The target is a clan AA aspartic protease from a Chloroflexota bacterium, possibly a single domain of it: MIRGAVNAAYEPIVRIAVRGPSGLSREIEAIVDTGYNGYLTLPPALASALELPFVTSNPGLLADGTEVTFEVRSATVLWDGHPRDIDAHMSDATPLIGMRLLDGHSLHMDVLDGGRVAIAPLTAEPSTP

The starting binder is a nanobody, numbered sequentially along its chain: QVQLVESGGGLVQAGGSLRLSCAVSGRTSSVYAVGWFRQAPGKEREFVATILWIYDWPLYADSVKGRFTISRDTAKNMVFLQMNSLKIEDTALYYCAVATGSDDYSIYSPDEYDYWGQGTQVTVSS

Folding the sequences together gives this model.
Amino acid sequence: MIRGAVNAAYEPIVRIAVRGPSGLSREIEAIVDTGYNGYLTLPPALASALELPFVTSNPGLLADGTEVTFEVRSATVLWDGHPRDIDAHMSDATPLIGMRLLDGHSLHMDVLDGGRVAIAPLTAEPSTP
Amino acid sequence: QVQLVESGGGLVQAGGSLRLSCAVSGRTSSVYAVGWFRQAPGKEREFVATILWIYDWPLYADSVKGRFTISRDTAKNMVFLQMNSLKIEDTALYYCAVATGSDDYSIYSPDEYDYWGQGTQVTVSS
Repeated sequence: MIRGAVNAAYEPIVRIAVRGPSGLSREIEAIVDTGYNGYLTLPPALASALELPFVTSNPGLLADGTEVTFEVRSATVLWDGHPRDIDAHMSDATPLIGMRLLDGHSLHMDVLDGGRVAIAPLTAEPSTP
Repeated sequence: QVQLVESGGGLVQAGGSLRLSCAVSGRTSSVYAVGWFRQAPGKEREFVATILWIYDWPLYADSVKGRFTISRDTAKNMVFLQMNSLKIEDTALYYCAVATGSDDYSIYSPDEYDYWGQGTQVTVSS
């Protein structure tokens, strides 16, 4: 089970550990974002510090029509007590946890300042009465 | 049943180094993490560092990051804490602890560690 809290800005925050292939790691705060359908977003500076390997670049457009590339790098996340290899999108914003990382888990949030956040696997069999 | 024996504590000047050792014995196949906690007089036990045993993944408290290094020797069932650039604030009784649960929440809380050593004193003087 992964635990966190809703903050005063109404962001559901959890702490996760991220590791690169050299074994360098960092613990980060990330926003649980059910509107993001990827795995995880990370700042490029953190990806460089952890030596995260390049996977691909995708072209995209900003709102002003400027062409940019969106990098994808591979990372290992400590997810529910176990290492999980995932693709991270590079973004300068606060890290986001997306629906692909949540796959196979229930998400509970008490939506108020200081409310509980809990992410748990969907694998328990019911108790026999 | 897991047994833990710490060693390597002592008196050291500020800026100096010590290496703590933790010998882990008994039912070691159930070990998830081996961590170091410390307790100064009148304070709660605080997390220092842990290593996720089966993954060789070290994690550190912010207060020790860059100064302390946790490592393991699987052949000897040993965990080490190399403490460099010691500060007076690092003075405490240092405990080795084992968690057998796989919940990543457990690695930062002393309540989630199932087995504890007796502790080894580290004293940093000016």

The site lies mostly on the target's strands. Nonpolar Ala17, Val18, Val77, Leu78 and Pro83 form a patch, with charged residues such as Arg3, Arg15 and Glu27 nearby. The binder initially meets it mainly through CDR2, helped by Tyr32 in CDR1 and Tyr108 in CDR3.

All structures and binding outcomes here are computed, and none has been tested experimentally. Each round modifies the incumbent, the best design so far. Substitutions are always in the binder.

Round 1 changes tyrosine 32 to serine, leucine 52 to lysine and serine 102 to threonine. Tyr32 rests on target Gly81 and hydrogen-bonds to its backbone, Leu52 lies against Leu78, and Ser102 grazes His82. The variant is predicted to bind much less tightly than the incumbent and is dropped. No reliable pose emerges. Losing a ring and putting a charge beside a leucine are both plausible causes.

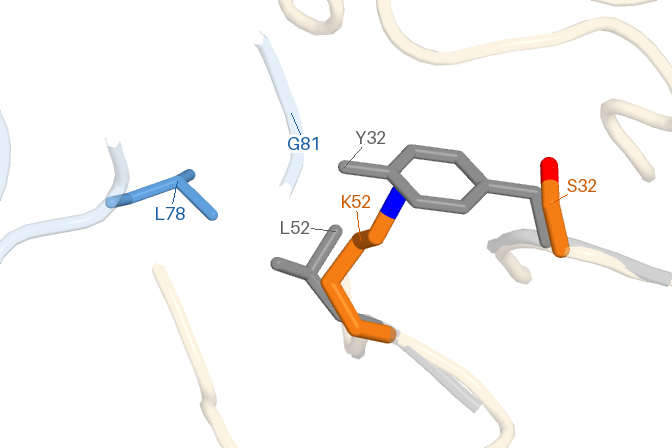
Tyrosine 32 to serine and leucine 52 to lysine, overlaid on the earlier pose near Leu78 and Gly81, with old side chains gray, new ones orange and target residues blue. Each close-up shows one of several predicted models, with close polar atoms joined by dashes; the description keeps to bonds found in a majority of the models.

Round 2 changes isoleucine 54 to lysine and aspartate 104 to tyrosine. Ile54 has no steady contact, and Asp104 only brushes target Met1, Ile2, Asp80 and Gly81. With these introduced, the modelled complex is much tighter, and the variant becomes the incumbent.

Tyr104 lies against target Arg15 and Leu78 and hydrogen-bonds to Arg15 and Glu27. Binder Asp103 gains a salt bridge to Arg3 and Tyr105 engages Ile2 and the Arg15 backbone, though Tyr108 stops packing against Glu27. A ring with a hydroxyl suits this mixed nonpolar and charged surface. Lys54 makes no steady contact, so the tyrosine is the likelier contributor, but it is not tested alone.

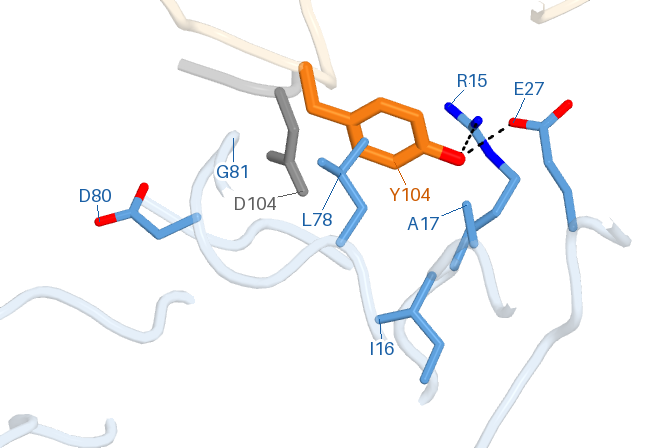
Aspartate 104 to tyrosine, with target Arg15, Glu27 and Leu78.

Round 3 changes leucine 52 to glutamine, tryptophan 57 to phenylalanine and tyrosine 104 to serine. Leu52 and Tyr104 both touch target Leu78, while Trp57 spans the nonpolar patch, Arg19, Ser25 and Thr76. The substitutions render the binder much less sticky in the prediction, with no dependable pose, and are discarded. All three probably strip nonpolar cover from Leu78.

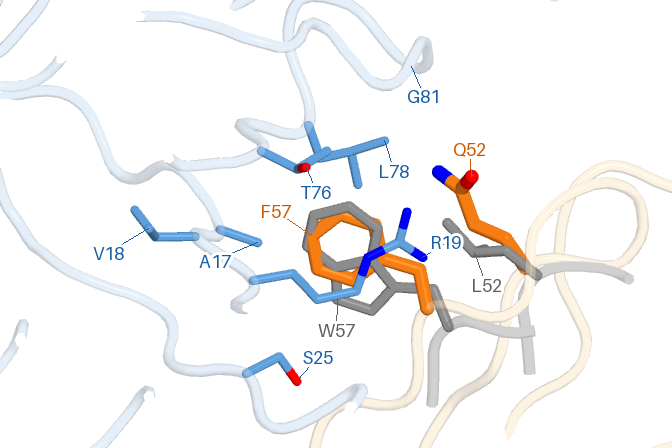
Tryptophan 57 to phenylalanine and leucine 52 to glutamine, with target Ala17, Arg19 and Leu78.

Round 4 changes tyrosine 32 to leucine, tyrosine 104 to asparagine and tyrosine 105 to phenylalanine. The first touches target Gly81, the second Arg15, Glu27 and Leu78, and the third Ile2, Arg3 and the Arg15 backbone. The variant is expected to bind far less tightly, so the incumbent stays. Its placement is uncertain, perhaps because two rings and three hydroxyls disappear together.

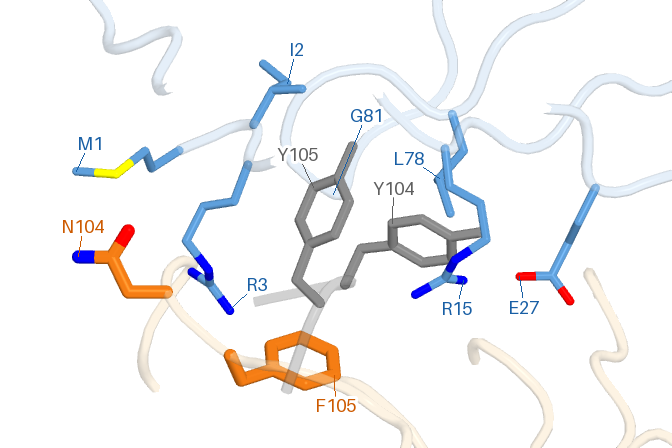
Tyrosine 104 to asparagine and tyrosine 105 to phenylalanine, overlaid on the earlier pose near target Arg3, Arg15 and Glu27.

Round 5 changes tyrosine 32 to phenylalanine, proline 58 to histidine and glycine 101 to arginine. Tyr32 hydrogen-bonds to target Gly81, Pro58 grazes Ser25, and Gly101 has no steady contact. With these in place, the predicted complex is tighter, and all three carry forward.

Phe32 and His58 touch the target only lightly, and Arg101 not steadily. Elsewhere, binder Tyr55 settles against Leu78 and hydrogen-bonds to the Gly81 backbone, and Leu59 meets Ser25. The backbone hydrogen bonds from Tyr55 and Asp56 to Arg19 are lost, as is Asp103's salt bridge. Removing the hydroxyl at 32 may free Gly81 for Tyr55, although no substitution is isolated.

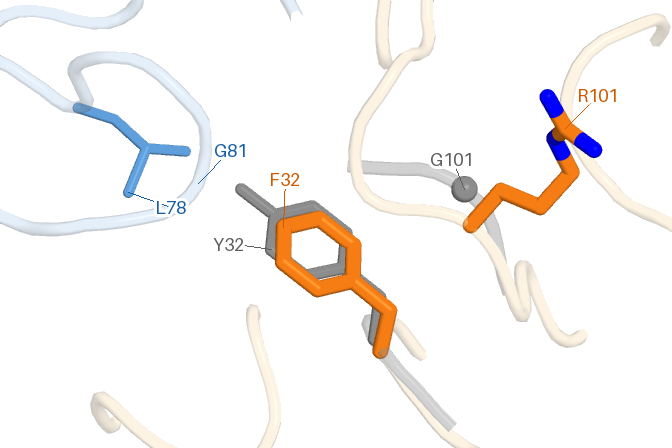
Tyrosine 32 to phenylalanine and glycine 101 to arginine near target Leu78 and Gly81, with the old binder overlaid on the new pose.

Round 6 changes valine 31 to threonine, alanine 33 to serine and histidine 58 back to proline. Only His58 reaches the target, brushing Gly23 and Ser25. The substitutions make the modelled binder much less sticky and are set aside. Thr31 and Ser33 have no steady contact, and Pro58 grazes Ser25. The pose shifts, and the Tyr55 and Leu59 contacts gained in round 5 vanish, possibly because proline constrains the CDR2 backbone.

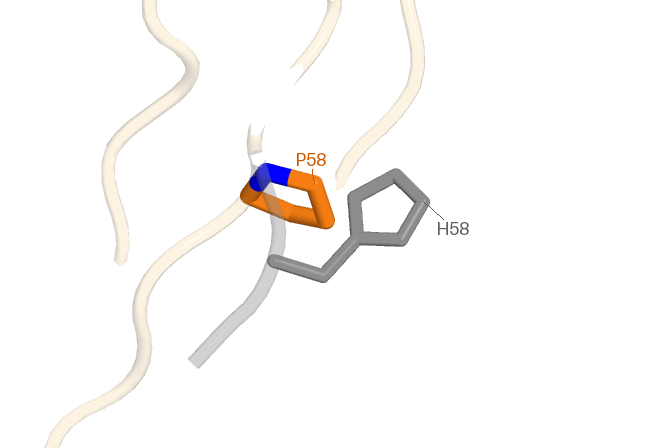
Histidine 58 to proline, with no target residue close enough to draw.

Round 7 changes leucine 59 to methionine, serine 102 to alanine and tyrosine 105 to arginine. Leu59 lies on target Ser25 and Arg26, Ser102 skims Met1 and Gly81, and Tyr105 covers Arg3, Gly4 and Arg15. The variant is predicted to bind less tightly and is not kept.

Met59 touches Ala17 and Ser25, Ala102 still only skims the target, and Arg105 retains just Arg3. Binder Phe32 gains packing on Gly81, but Tyr55 loses Leu78 and its Gly81 hydrogen bond. A positive side chain probably sits poorly between two target arginines.

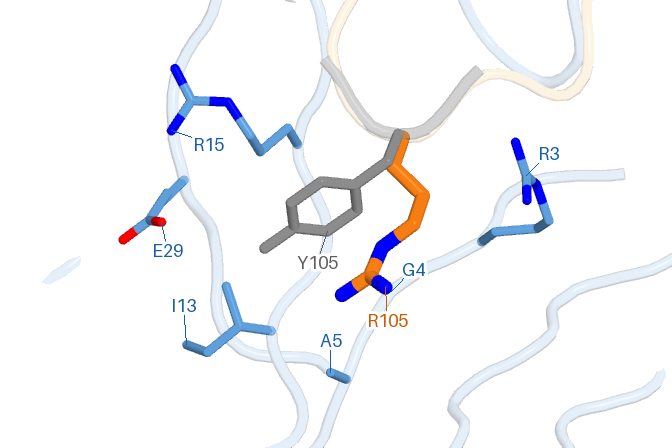
Tyrosine 105 to arginine, with target Arg3, Gly4 and Arg15.

Round 8 changes leucine 52 to glutamine, serine 102 to valine and tyrosine 108 to lysine. Leu52 touches target Leu78, Ser102 remains peripheral, and Tyr108 now lies along Glu27 and hydrogen-bonds to its backbone. With these introduced, the computed complex is far weaker, and the incumbent stands. No clear pose forms. Lysine might pair with Glu27, but any such benefit seems not to offset the loss of ring and leucine packing.

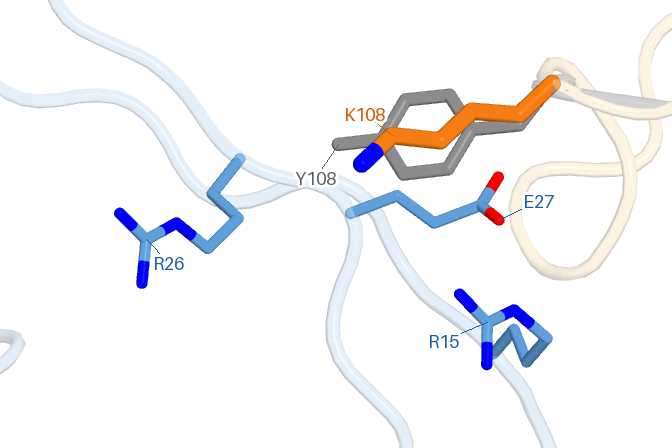
Tyrosine 108 to lysine, overlaid on the earlier pose near target Arg15, Arg26 and Glu27.

Round 9 changes tryptophan 57 to glutamate and histidine 58 to leucine. Trp57 covers the nonpolar patch and hydrogen-bonds to target Ser25, which His58 only brushes. The pair leaves the binder much less sticky in the model, without a trustworthy pose, and is dropped. Trading a broad ring for a carboxylate on nonpolar surface is the likelier cause.

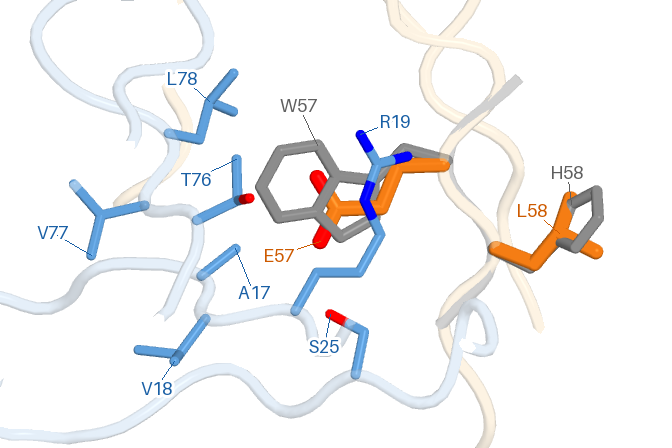
Tryptophan 57 to glutamate and histidine 58 to leucine, overlaid on the earlier pose near target Ala17, Ser25 and Leu78.

Round 10 changes valine 31 to threonine, alanine 33 to serine and alanine 99 to leucine. None of the three has a steady target contact. The variant is predicted to bind more tightly and becomes the incumbent.

The new side chains also stay off the target. Binder Phe32 now packs against Leu78 and Gly81, Tyr104 loses its packing on Leu78, and Arg101 comes near the like-charged Arg3. The contacts do not fully explain the gain, which may come from loop shaping. Thr31 and Ser33 also appear in round 6, so suspicion there falls on Pro58, unless Leu99 compensates for them here.

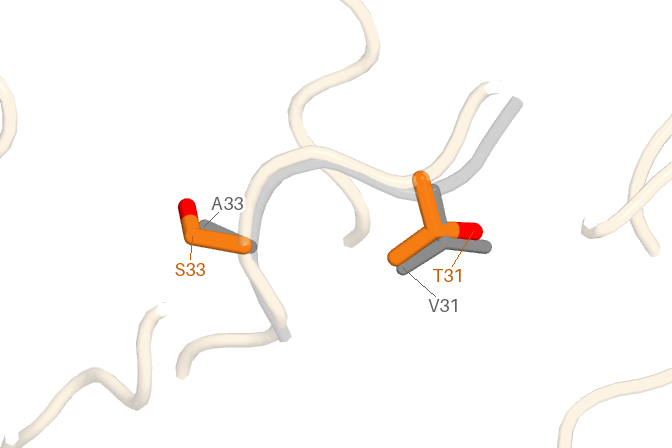
Valine 31 to threonine and alanine 33 to serine, with no target residue close enough to draw.

Round 11 changes tryptophan 57 to tyrosine and tyrosine 104 to lysine. Trp57 still spans the patch, whereas Tyr104 now only grazes target Arg3, Glu27 and Leu78. With both introduced, the predicted complex is much weaker, and neither is kept. The pose is unresolved. Tyrosine may be too small to replace tryptophan, and lysine adds positive charge near Arg3.

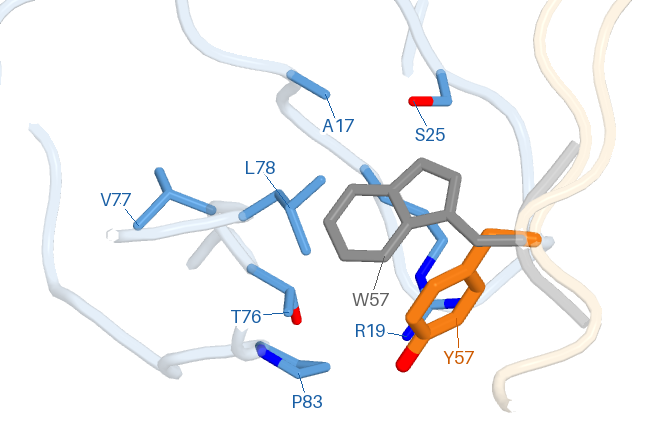
Tryptophan 57 to tyrosine, overlaid on the earlier pose near target Ala17, Leu78 and Pro83.

Round 12 changes serine 106 to glycine and tyrosine 108 to proline. Ser106 hydrogen-bonds to target Arg15 and Glu27, and Tyr108 holds Glu27. These render the modelled binder far less sticky and are discarded. No credible pose remains. Both hydroxyls go, and glycine and proline could also reshape CDR3.

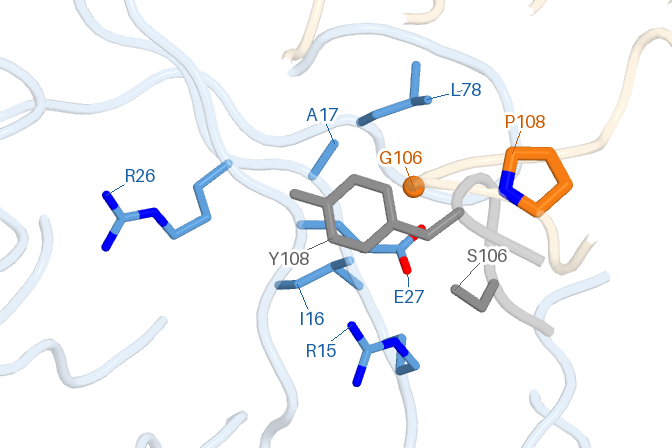
Serine 106 to glycine and tyrosine 108 to proline, overlaid on the earlier pose near target Arg15 and Glu27.

Round 13 changes tyrosine 105 to aspartate, serine 106 to glutamine and tyrosine 108 to arginine. Tyr105 rests on target Gly4 and Arg15, and the other two hydrogen-bond to Glu27. The variant is expected to bind much less tightly, so the incumbent remains. It finds no settled pose, although the new charges look complementary to Arg15 and Glu27. Shape may matter more here than charge matching.

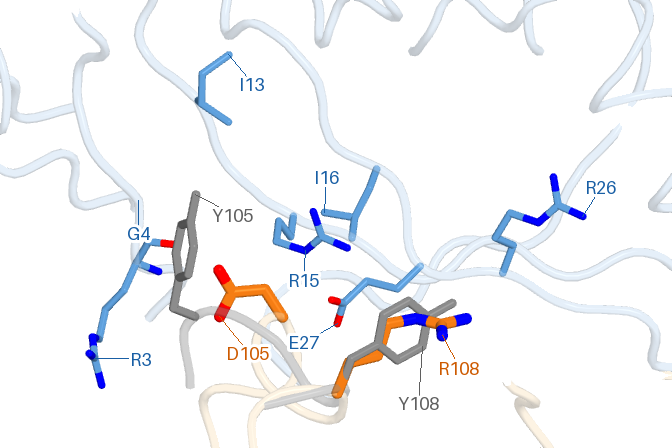
Tyrosine 105 to aspartate and tyrosine 108 to arginine, overlaid on the earlier pose near target Gly4, Arg15 and Glu27.

Round 14 changes aspartate 103 to glutamine and glutamate 112 to alanine. Asp103 touches target Met1 and hydrogen-bonds through its own backbone to Arg3, which Glu112 grazes. With these in place, the computed complex is far weaker, lacks a reliable pose and is dropped. The modest contacts hardly explain this, but removing two negative charges may leave binder Arg101 unbalanced near Arg3.

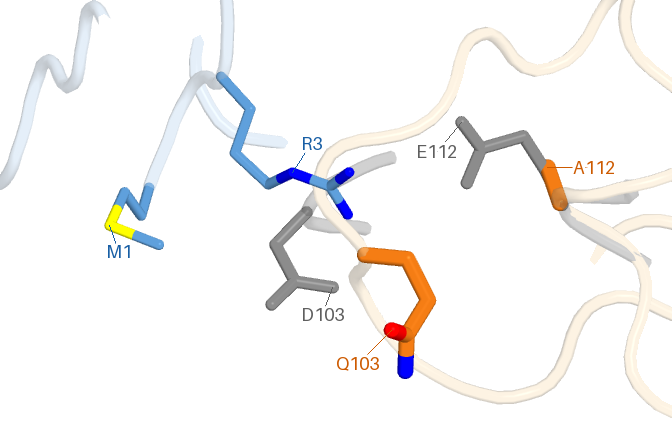
Aspartate 103 to glutamine and glutamate 112 to alanine, overlaid on the earlier pose near target Met1 and Arg3.

Round 15 changes tryptophan 57 to tyrosine, serine 106 to phenylalanine and glutamate 112 to glycine. Trp57 covers the patch, Ser106 links target Arg15 and Glu27, and Glu112 brushes Arg3. The set makes the binder much less sticky in the prediction and is not adopted. No firm pose appears. Besides the smaller ring at 57, phenylalanine cannot supply serine's hydrogen bonds and may crowd its neighbours.

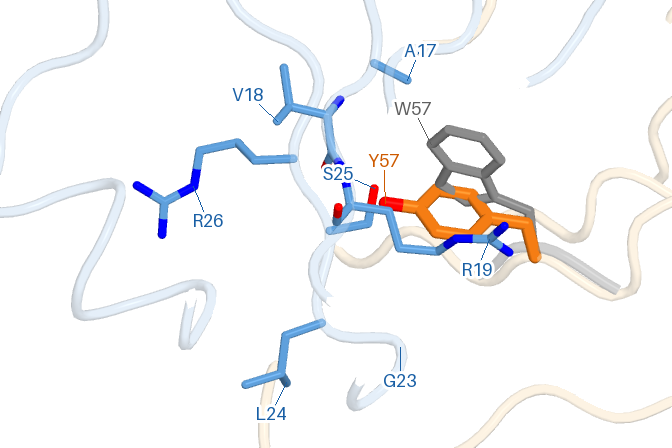
Tryptophan 57 to tyrosine, overlaid on the earlier pose near target Val18, Arg19 and Ser25.

Round 16 changes phenylalanine 32 to leucine, aspartate 103 to phenylalanine and serine 106 to asparagine. They contact, respectively, target Leu78 and Gly81, Met1 and Arg3, and Arg15 and Glu27. The variant is predicted to bind far less tightly and is set aside. Its pose is uncertain. A ring and an acid are lost from their sites, and asparagine, though polar, may not reproduce serine's geometry.

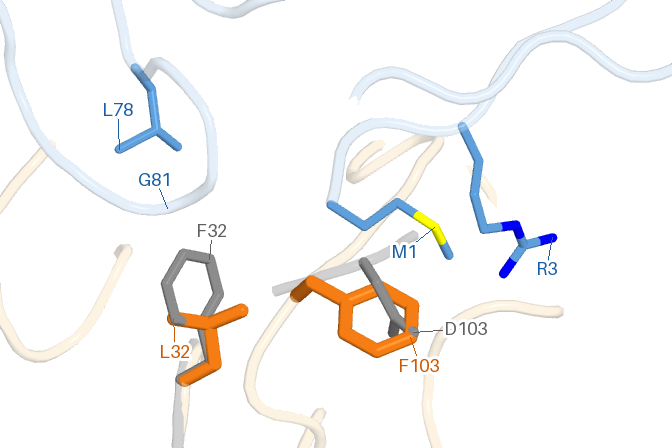
Aspartate 103 to phenylalanine and phenylalanine 32 to leucine, overlaid on the earlier pose near target Met1, Arg3, Leu78 and Gly81.

Round 17 changes tryptophan 57 to asparagine, serine 106 to lysine and glutamate 112 to tyrosine. The old residues meet the nonpolar patch, target Arg15 and Glu27, and the edge of Arg3, respectively. With these introduced, the modelled complex is much weaker, and the incumbent holds. There is no dependable pose, plausibly because asparagine leaves the patch uncovered and lysine brings like charge to Arg15.

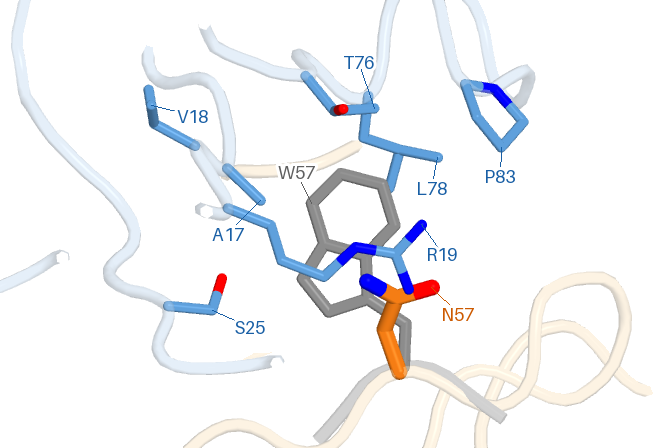
Tryptophan 57 to asparagine, overlaid on the earlier pose near target Ala17, Leu78 and Pro83.

The best design comes from round 10 and is predicted to bind far more tightly than the start, with a confidently modelled interface. It carries Thr31, Phe32, Ser33, Lys54, His58, Leu99, Arg101 and Tyr104: QVQLVESGGGLVQAGGSLRLSCAVSGRTSSTFSVGWFRQAPGKEREFVATILWKYDWHLYADSVKGRFTISRDTAKNMVFLQMNSLKIEDTALYYCAVLTRSDYYSIYSPDEYDYWGQGTQVTVSS

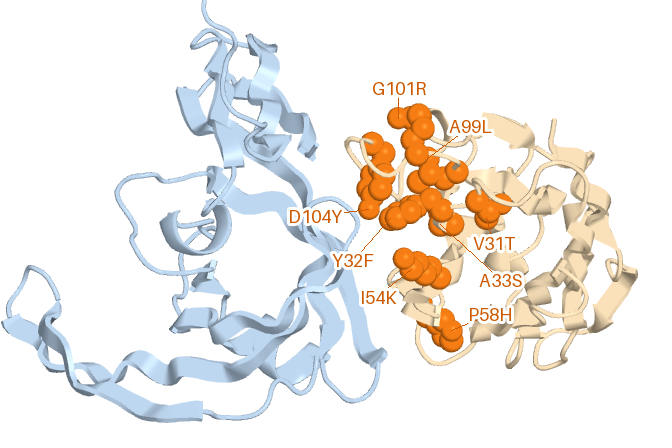
The final complex, with the target pale blue, the binder pale orange and side chains that differ from the start as orange spheres.

For this target, the predictions favor broad nonpolar cover of the patch around Leu78. Binder Trp57 supplies most of it, joined by Leu52, an aromatic ring at 32, and Tyr55, which also hydrogen-bonds to Gly81 and His82. Leu59 lies across Ala17, Ser25 and Arg26, and framework Asp62 forms a salt bridge with Arg26.

In CDR3 they favor a small hydroxyl at 106 between target Arg15 and Glu27, tyrosines at 105 and 108, and acids at 103 and 112 near Arg3. Tyr104 and His58 appear worth keeping despite their light final contacts.

The predictions disfavor smaller residues at 57, polar ones at 52, loss of the ring at 32 or 104, and charges in place of the CDR3 tyrosines. Every round combines substitutions, so these preferences are inferred from patterns rather than established position by position.